The target is an acyl-CoA thioesterase from Negativicutes.

Target sequence: MDKETCLSIIQDIFSTNEFVKHCGIIIDDVECGVSHLHMDIKSDIHTNLTGYVHGGALNTLANTAVGVACCTVGARTVTLNITTDFISNLQAGHTAWAESRVKHRGHSTIVLTCDIFEKMPDGTKRPLTHSIASMYVKADDDRVPKKW

Starting minibinder sequence: SYSKEELEKEAEEFLDSFIDGLKEMKKNGKKPSLRNIEDVFDKVLGQEEYDEEVLDYILYSIVYVIQLIMANPDIDLDDVREQTLEKIKKKIN

Folding the sequences together gives this model.
């Protein structure tokens, strides 16, 4: 399976998710076991009174990213938990980038990481959060194989 | 396939190695941050290959350990071991 086909399938799956759309979460790219997303931080959607992104908004991005990564290994899942370390802040007008990786794939349990970061002008990543998540496999999705 | 007893034994052996790794982390002055706990888990898990059936239960250990340590960073790791093992055994049964 090529990346473009997998990405198209996954974008279609998430196209009806009104919460993901409301948050402005974009699925940019996928690889087998890897997802790449972003979310532009808007003052009227994502920030608290101080102008910094709400931790819950970053957790929504992380939850979406881990769900997408599960789809890339042929799994439709529900979240059992996400644990997040908050490292740095981000203000409105900036972009949060997410990268999620399948770390371990059991039969019905998947453990993933998700890093959320800002891309700096010098090409480095400024970390915002690091998350570890566990997901329960509700169903296989035979449109996407476990490995590709 | 594995019997319940075999699954419990495999999960307990892994958990013991994981807890030992966390004890070494603390002896070396590293704090139990999420990333440090994750690194110990990955190192210990990488020492063997596991069938996916066994892996399902081993993977619960990181979830429960994180929950306990993040709720109380000073928790006794022997208590973490006992509480985590009880939760895993319930999942097997």
């Amino acid at each position: 399976m090529d990346k473009e086909t997998c990405l198209s399938i996954i974008q279609d799956i998430f196209s009806t998710n009104e919460f993901v759309k409301h948050c402005g979460i974009i699925i940019d790219d996928v690889e087998c076991g890897v997802s790449h997303l972003h979310m532009d931080i808007k003052s009227d959607i994502h920030t608290n009174l101080t102008g910094y992104v709400h931790g819950g908004a970053l957790n929504t991005l992380a939850n979406t990213a881990v769900g997408v990564a599960c789809c890339t290994v042929g799994a439709r899942t529900v979240t059992l938990n996400i644990t997040t370390d908050f490292i740095s802040n981000l203000q409105a007008g900036h972009t949060a980038w997410a990268e999620s990786r399948v770390k371990h794939r059991g039969h019905s349990t998947i453990v993933l990481t998700c890093d959320i970061f800002e891309k700096m002008p010098d090409g480095t990543k400024r970390p915002l959060t690091h998350s570890i998540a566990s997901m329960y496999v509700k169903a296989d999705d035979d449109r996407v194989p476990k490995k590709w | 396939s594995y019997s319940k007893e075999e699954l419990e034994k495999e999960a307990e052996e892994f958990l013991d190695s994981f807890i030992d790794g966390l004890k070494e982390m603390k002896k070396n002055g590293k704090k139990p941050s999420l990333r440090n706990i994750e690194d110990v888990f990955d190192k210990v898990l990488g020492q063997e290959e596991y069938d996916e059936e066994v892996l399902d239960y081993i993977l619960y250990s990181i979830v429960y350990v994180i929950q306990l340590i993040m709720a109380n960073p000073d928790i006794d790791l022997d208590d973490v071991r006992e509480q985590t093992l009880e939760k895993i055994k319930k999942k097997i049964n």

All structures and outcomes here come from computational prediction rather than measurement, so real binding may differ.

## Mutant 1: E38S

Provided E38S is present, the binder's hold on the target is predicted to loosen sharply compared with the parent sequence, meaning the best design so far. Glu38, on binder helix 2, hydrogen-bonds to target His130 and lies against target Ile132. With serine there, no reliable complex emerges, which suggests that this particular sequence depends on the longer, charged side chain. Glu38 stays.

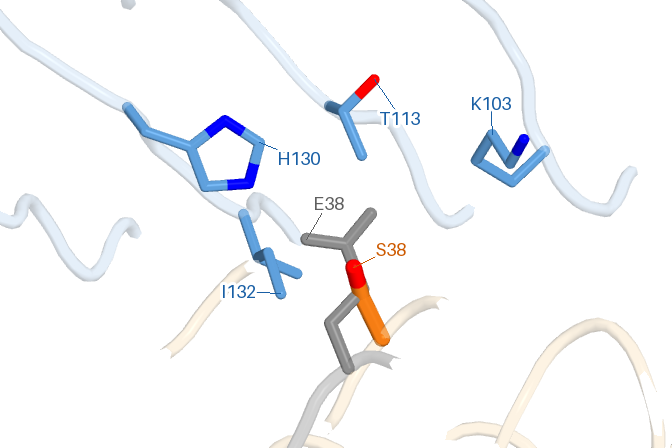
E38S near target Lys103, Thr113, His130 and Ile132, with the old side chain in gray, the new one in orange and target residues in blue. Dashes in these pictures mark polar contacts in a single prediction; only those that persist from model to model count as bonds in the text.

## Mutant 2: D56T, L59Q, V63T

Predicted binding after D56T, L59Q and V63T is worse than that of the parent sequence. All three sit on binder helix 3. Asp56 hydrogen-bonds to the backbone of target His107, Ser108 and Thr109, and to the Ser108 side chain. Leu59 covers target His104, Thr109 and Val111, while Val63 meets target Asn81.

The mutant has no dependable docked position. Threonine probably cannot replace a carboxylate, but the two added polar groups may also contribute. None of the three is kept.

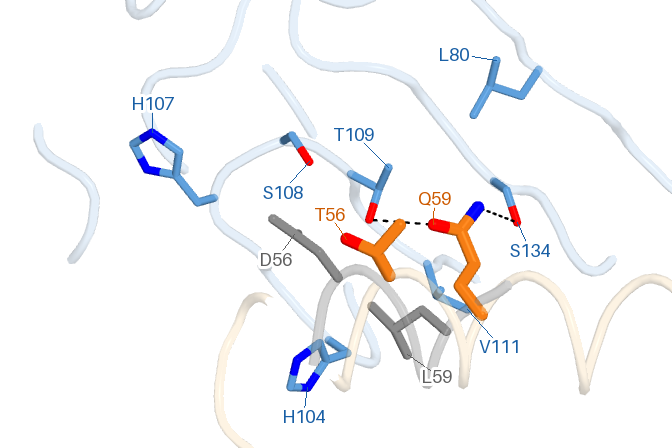
L59Q and D56T beside target His104, His107, Ser108, Thr109 and Val111.

## Mutant 3: D56N, Q67L

If you make D56N and Q67L, predicted binding goes down steeply. Binder Gln67 only grazes target Asn81, so the likelier cause of the now uncertain binding mode is the loss of Asp56. Asparagine is almost the same size, but it has no charge and swaps an accepting oxygen for a donor group, a poor match for backbone NH groups in a loop. The parent sequence is unchanged.

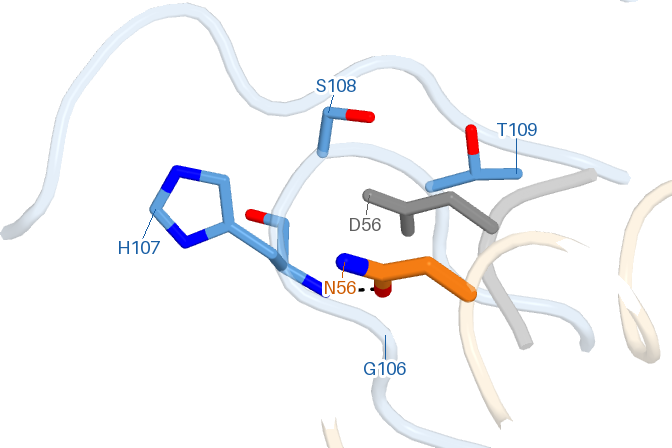
D56N at target Gly106, His107, Ser108 and Thr109.

## Mutant 4: E52Q, D56L, Q67D

With E52Q, D56L and Q67D in place, the binder's hold is expected to loosen greatly. In the parent sequence, Glu52 rests on target His107 and forms a salt bridge with target Lys146. Glutamine cannot make that bridge, and a leucine side chain at binder position 56 cannot hydrogen-bond to the loop. The new charge at binder position 67 is near the edge of the interface. The complex is too uncertain to separate these effects, and all three are dropped.

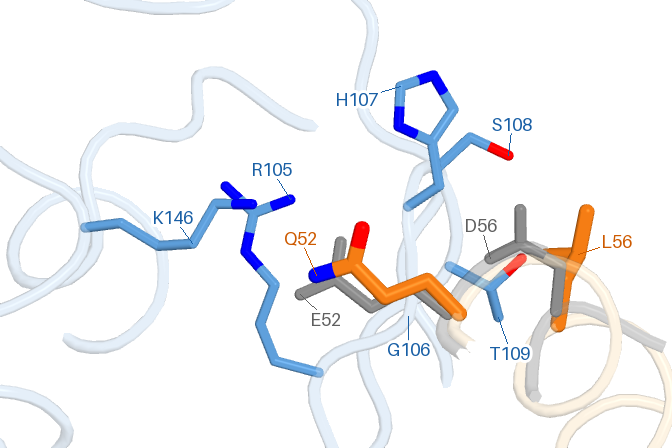
E52Q and D56L laid onto the parent sequence's pose, near target His107, Ser108, Thr109 and Lys146.

## Mutant 5: L34S, F41E, L59E

After L34S, F41E and L59E, predicted binding is far worse than that of the parent sequence. Binder Leu34 spans two target strands, touching Thr83 to Asp85 and His130 to Ile132. Binder Phe41 and Leu59 both lean on target His104. Replacing all three with polar or charged residues plausibly strips away too much nonpolar surface, and no convincing complex remains. The mutant is discarded.

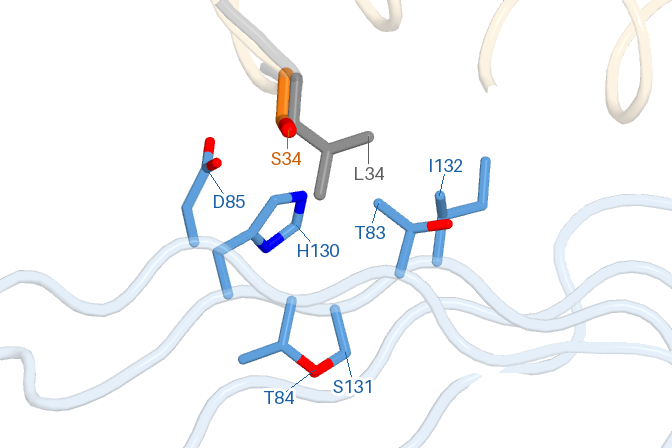
L34S laid onto the parent sequence's pose, with target Thr83 to Asp85 and His130 to Ile132.

## Mutant 6: D56E, I62N

Make D56E and I62N in this binder, and predicted binding falls a long way. Glutamate keeps the charge of binder Asp56, but its extra carbon may carry the carboxylate past its partners in the target loop. Asparagine puts an amide where binder Ile62 made a hydrophobic contact with target Ile132. Either could explain why the binder finds no settled position, and neither is kept.

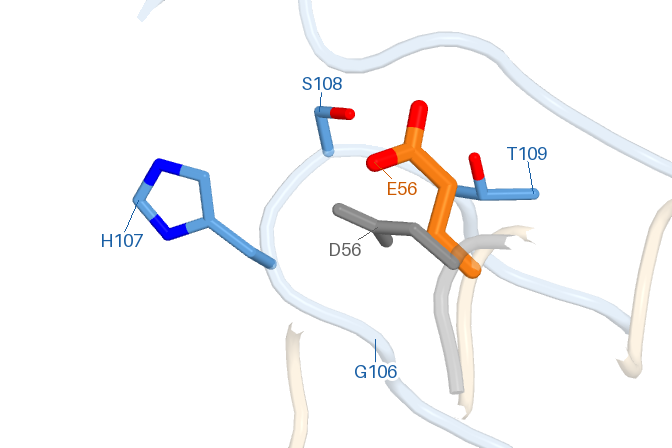
D56E laid onto the parent sequence's pose, beside target Gly106 to Thr109.

## Mutant 7: I62L

Provided I62L is present, the modelled hold on the target loosens. Binder Ile62 sits against target Ile132, whereas leucine leaves that contact and only brushes target Val111. The salt bridge from binder Glu52 to target Lys146 also disappears. The two side chains are isomers, so branching appears to matter here as well as hydrophobicity. Ile62 stays.

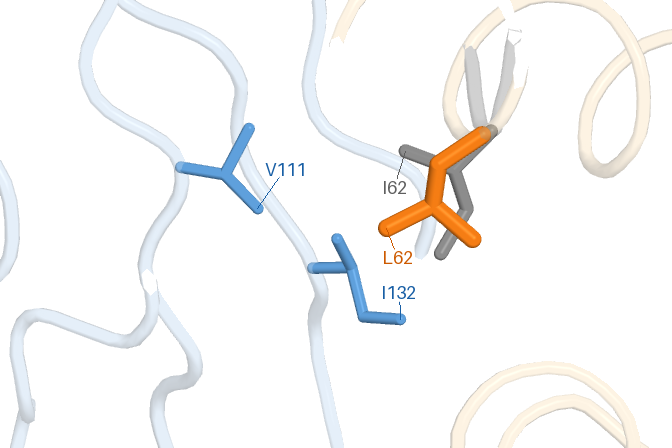
I62L near target Val111 and Ile132.

## Mutant 8: L34R, Y60L

Binding after L34R and Y60L is predicted to be much worse than that of the parent sequence. Binder Tyr60 makes only glancing contact with target Leu80 and Thr109, so suspicion falls mainly on the loss of binder Leu34. Arginine could in principle pair with target Asp85, but it may be too long and polar for the patch that leucine covers. No trustworthy pose results, and both mutations are dropped.

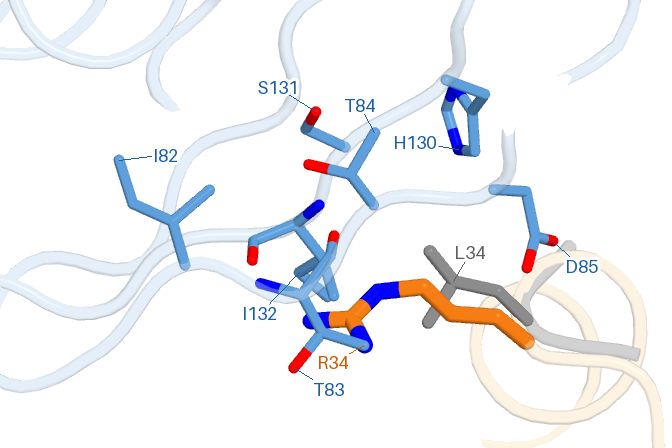
L34R laid onto the parent sequence's pose, over target Ile82 to Asp85 and His130 to Ile132.

## Mutant 9: L55Q, I58V, L59A

If you make L55Q, I58V and L59A, predicted binding goes up substantially. On binder helix 3, Leu55 touched target Gly106, while Gln55 lies against target His104 and hydrogen-bonds to it through its own backbone. Val58 also reaches that histidine, where Ile58 had no stable contact. Ala59 keeps only target Thr109 from the contacts of Leu59.

On helix 2, binder Glu38 gains target Thr113, and binder Phe41 gains target Lys103 and Ile132. Contacts with target Asn81, Ser131 and Lys146 are lost. The smaller side chains may let both helices settle better on the sheet, though no single mutation can take the credit. This becomes the parent sequence.

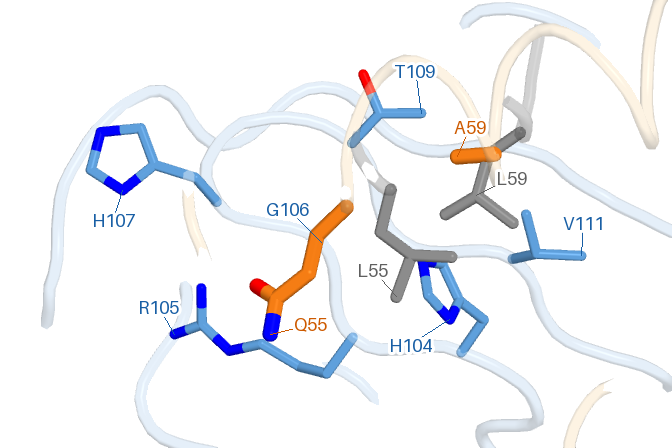
L59A and L55Q beside target His104 to His107, Thr109 and Val111.

## Mutant 10: I66V

With I66V present, the binder's hold is expected to stay about the same. Ile66, on binder helix 3, rests against target Ile132, and valine, one carbon smaller, only just reaches it. That contact seems to contribute little in this setting. With no clear gain, the parent sequence keeps Ile66.

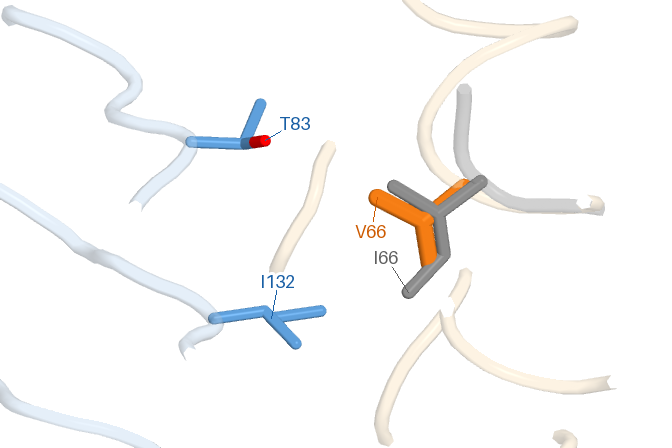
I66V near target Thr83 and Ile132.

## Mutant 11: L45F, E52R

Predicted binding after L45F and E52R is far below that of the parent sequence. Binder Leu45 sits on target His104, but phenylalanine finds no lasting contact. Binder Arg52 hydrogen-bonds to target His107, as the glutamate did. Binder Gln55 moves off target His104 toward Gly106 and His107, and binder Asp42 loses its packing against target Lys103.

A new salt bridge between binder Glu49 and target Lys147 does not compensate. The likely cost is poorer packing around target Lys103 and His104, so both mutations are left behind.

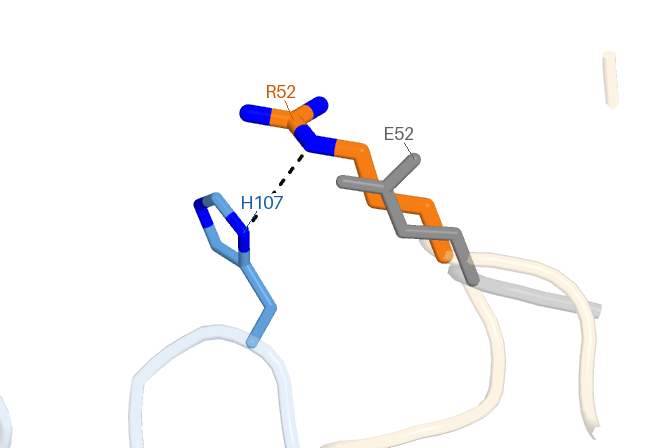
E52R beside target His107.

## Mutant 12: D42N, Q55L

If you make D42N and Q55L, computed binding drops sharply. Binder Asp42 forms a salt bridge with target Lys103, but neutral asparagine scarcely reaches it, and binder Glu38 and Phe41 stop packing on that lysine too. Binder Leu55 still touches target His104, without the backbone hydrogen bond. Some earlier contacts return, including the salt bridge to target Lys146, but apparently count for less. The parent sequence stands.

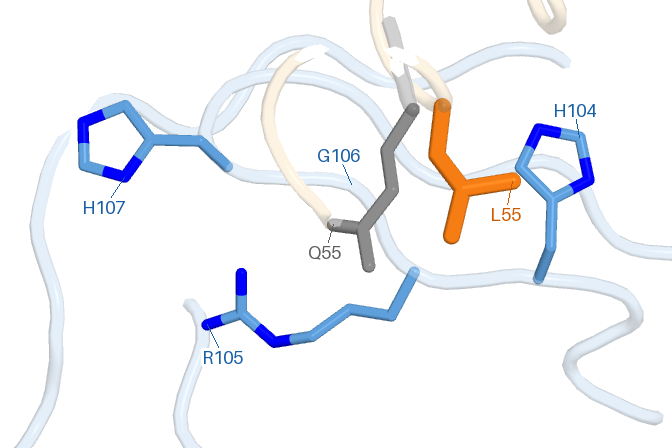
Q55L next to target His104, Arg105, Gly106 and His107.

## Mutant 13: E38S, M70K

Provided E38S and M70K are present, the predicted hold tightens. Binder Ser38 gives up the glutamate's salt bridge with target Lys103 and its contact with Thr113, but retains a hydrogen bond to target His130. On binder helix 3, Met70 only skimmed target Thr83 and Asp85, whereas Lys70 forms a salt bridge with Asp85. Binder Phe41 also gains target Val111, and binder Glu52 packs against target His107.

E38S alone was predicted to be very damaging in the starting design. The remodelled helix 3 or the new salt bridge may make it tolerable now. Both mutations join the parent sequence.

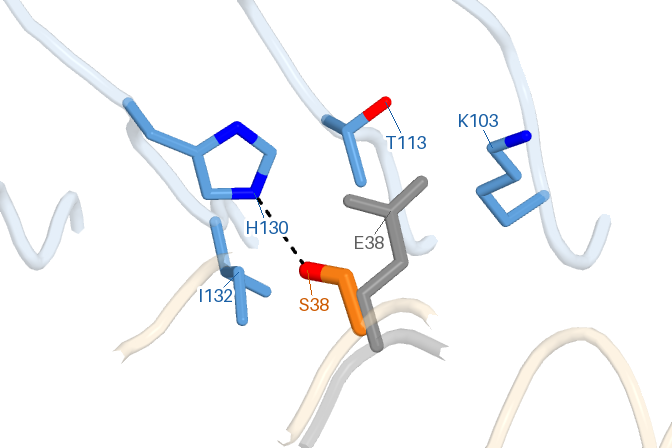
E38S among target Lys103, Thr113, His130 and Ile132.

## Mutant 14: E52Y, D56Y

Binding after E52Y and D56Y is expected to be far worse than that of the parent sequence. Binder Glu52 hydrogen-bonds to target His107, and binder Asp56 grips the backbone of the same loop. Tyrosines remove both charges and add bulky rings that probably cannot fit this arrangement. The binder can no longer be placed with confidence, so both acidic residues stay.

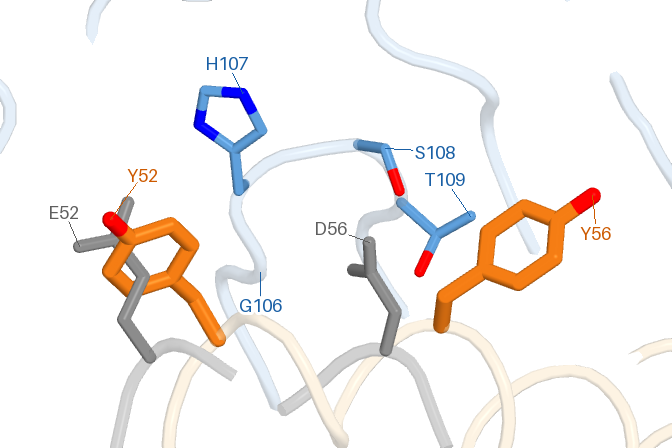
D56Y and E52Y at target Gly106, His107, Ser108 and Thr109.

## Mutant 15: R35N, D56P

Make R35N and D56P, and predicted binding goes down heavily. Binder Arg35 forms a salt bridge with target Asp115 and a hydrogen bond to His130, while asparagine merely rests against the histidine. Binder Pro56 makes none of the loop hydrogen bonds, only brushes target His104 and Ser108, and may distort helix 3. Binder Phe41 and Leu45 also lose packing. Polar anchors on both helices go at once, so the blame cannot be divided. Neither mutation is kept.

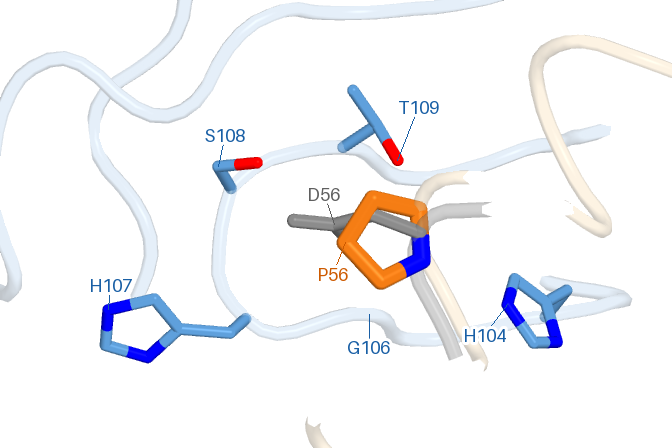
D56P near target His104 and Gly106 to Thr109.

## Mutant 16: I66V

With I66V in the current parent sequence, the modelled hold tightens. Binder Ile66 touched target Ile132, while Val66 fits against both Ile132 and Thr83. One helical turn away, binder Lys70 gains a hydrogen bond to the backbone of target Thr84.

This mutation made little predicted difference before Ser38 and Lys70 arrived. The smaller side chain may now let this end of the helix sit where the lysine can do more. Val66 is carried forward.

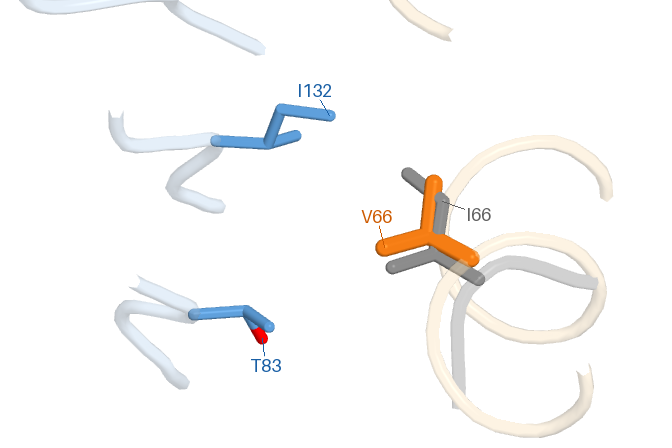
I66V beside target Thr83 and Ile132.

## Mutant 17: K4N, Q55G, Y60V

After K4N, Q55G and Y60V, predicted binding is on par with that of the parent sequence. Position 4, on binder helix 1, has no regular target contact either way, and binder Val60 gives up only a faint one. Binder Gly55 loses the glutamine's packing but keeps the backbone hydrogen bond to target His104.

Binder Glu52 and Asp56 adjust their hydrogen bonds along the target loop, perhaps offsetting the lost packing, which includes binder Ala59 on target Thr109. The parent sequence is retained.

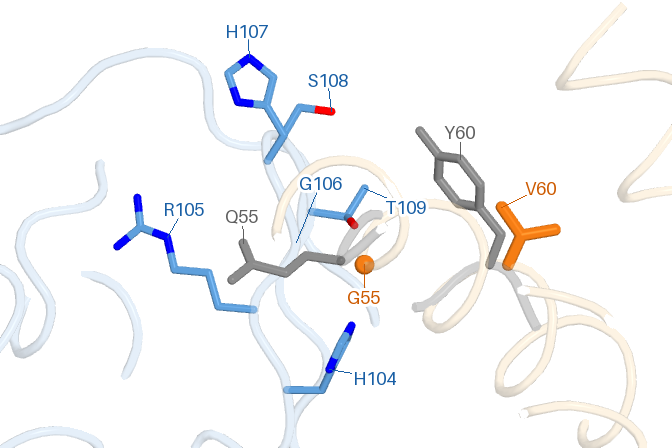
Q55G and Y60V alongside target His104 to Thr109.

## Mutant 18: L34F, R35Q, K70R

If you make L34F, R35Q and K70R, predicted binding goes down markedly. Binder Phe34 reproduces the leucine's contacts. Binder Gln35 keeps the hydrogen bond to target His130 but loses the salt bridge to Asp115. Binder Arg70, although still positive, bonds to neither target Asp85 nor the Thr84 backbone, and binder Val66 slips off target Thr83. The lost salt bridges are the most plausible cause, and the mutant is set aside.

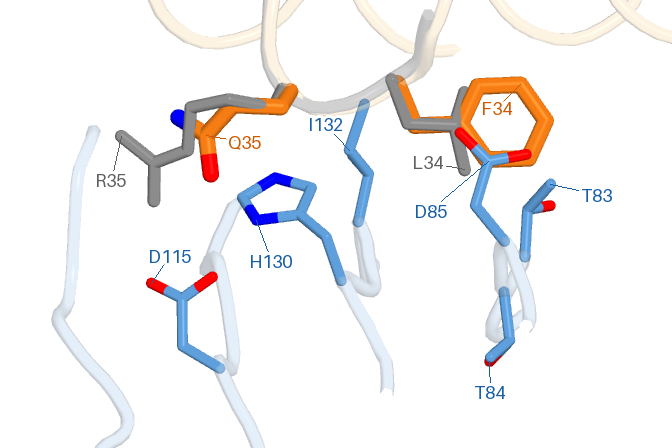
L34F and R35Q near target Thr83 to Asp85, Asp115, His130 and Ile132.

## What the predictions favor

The best design is mutant 16, which carries E38S, L55Q, I58V, L59A, I66V and M70K. It has a confidently modelled interface and is predicted to bind far better than the starting design.

Final sequence: SYSKEELEKEAEEFLDSFIDGLKEMKKNGKKPSLRNISDVFDKVLGQEEYDEEVQDYVAYSIVYVVQLIKANPDIDLDDVREQTLEKIKKKIN

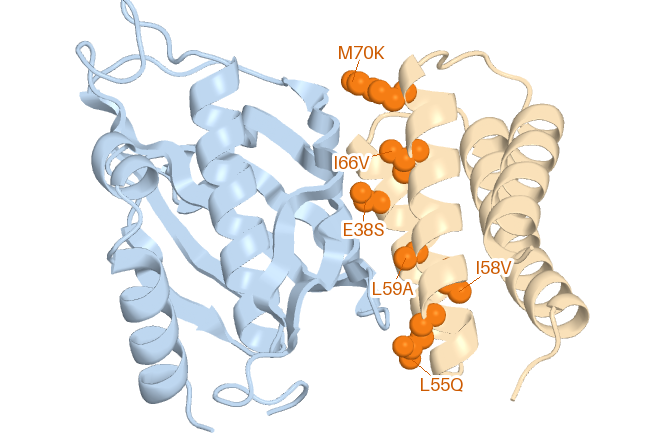
The final complex, with the target in pale blue, the binder in pale orange and side chains that differ from the start as orange spheres.

The predictions favor two helices laid across the target's sheet and held by well-placed charges. Binder Asp56 grips the backbone from target His107 to Thr109, and every mutant replacing it fares worse, although each carries other mutations too. Binder Arg35, Asp42 and Lys70 pair with target Asp115, Lys103 and Asp85, respectively. Binder Ser38 and Glu52 add hydrogen bonds to target His130 and His107.

Between these anchors, the favored packing uses binder Leu34 and Val66 around target Thr83 and Ile132, Phe41 against target Lys103, Val111 and Ile132, and Leu45 against target His104. Small residues suit binder positions 58 and 59, isoleucine beats leucine at 62, and position 55 appears to matter mainly for its backbone hydrogen bond.

Avoid neutralizing the charged anchors, making the central packing residues polar, or assuming that a similar side chain will do the same job. Judge binder positions 38 and 66 in context, since the predicted effect of shortening them depends on the rest of the sequence.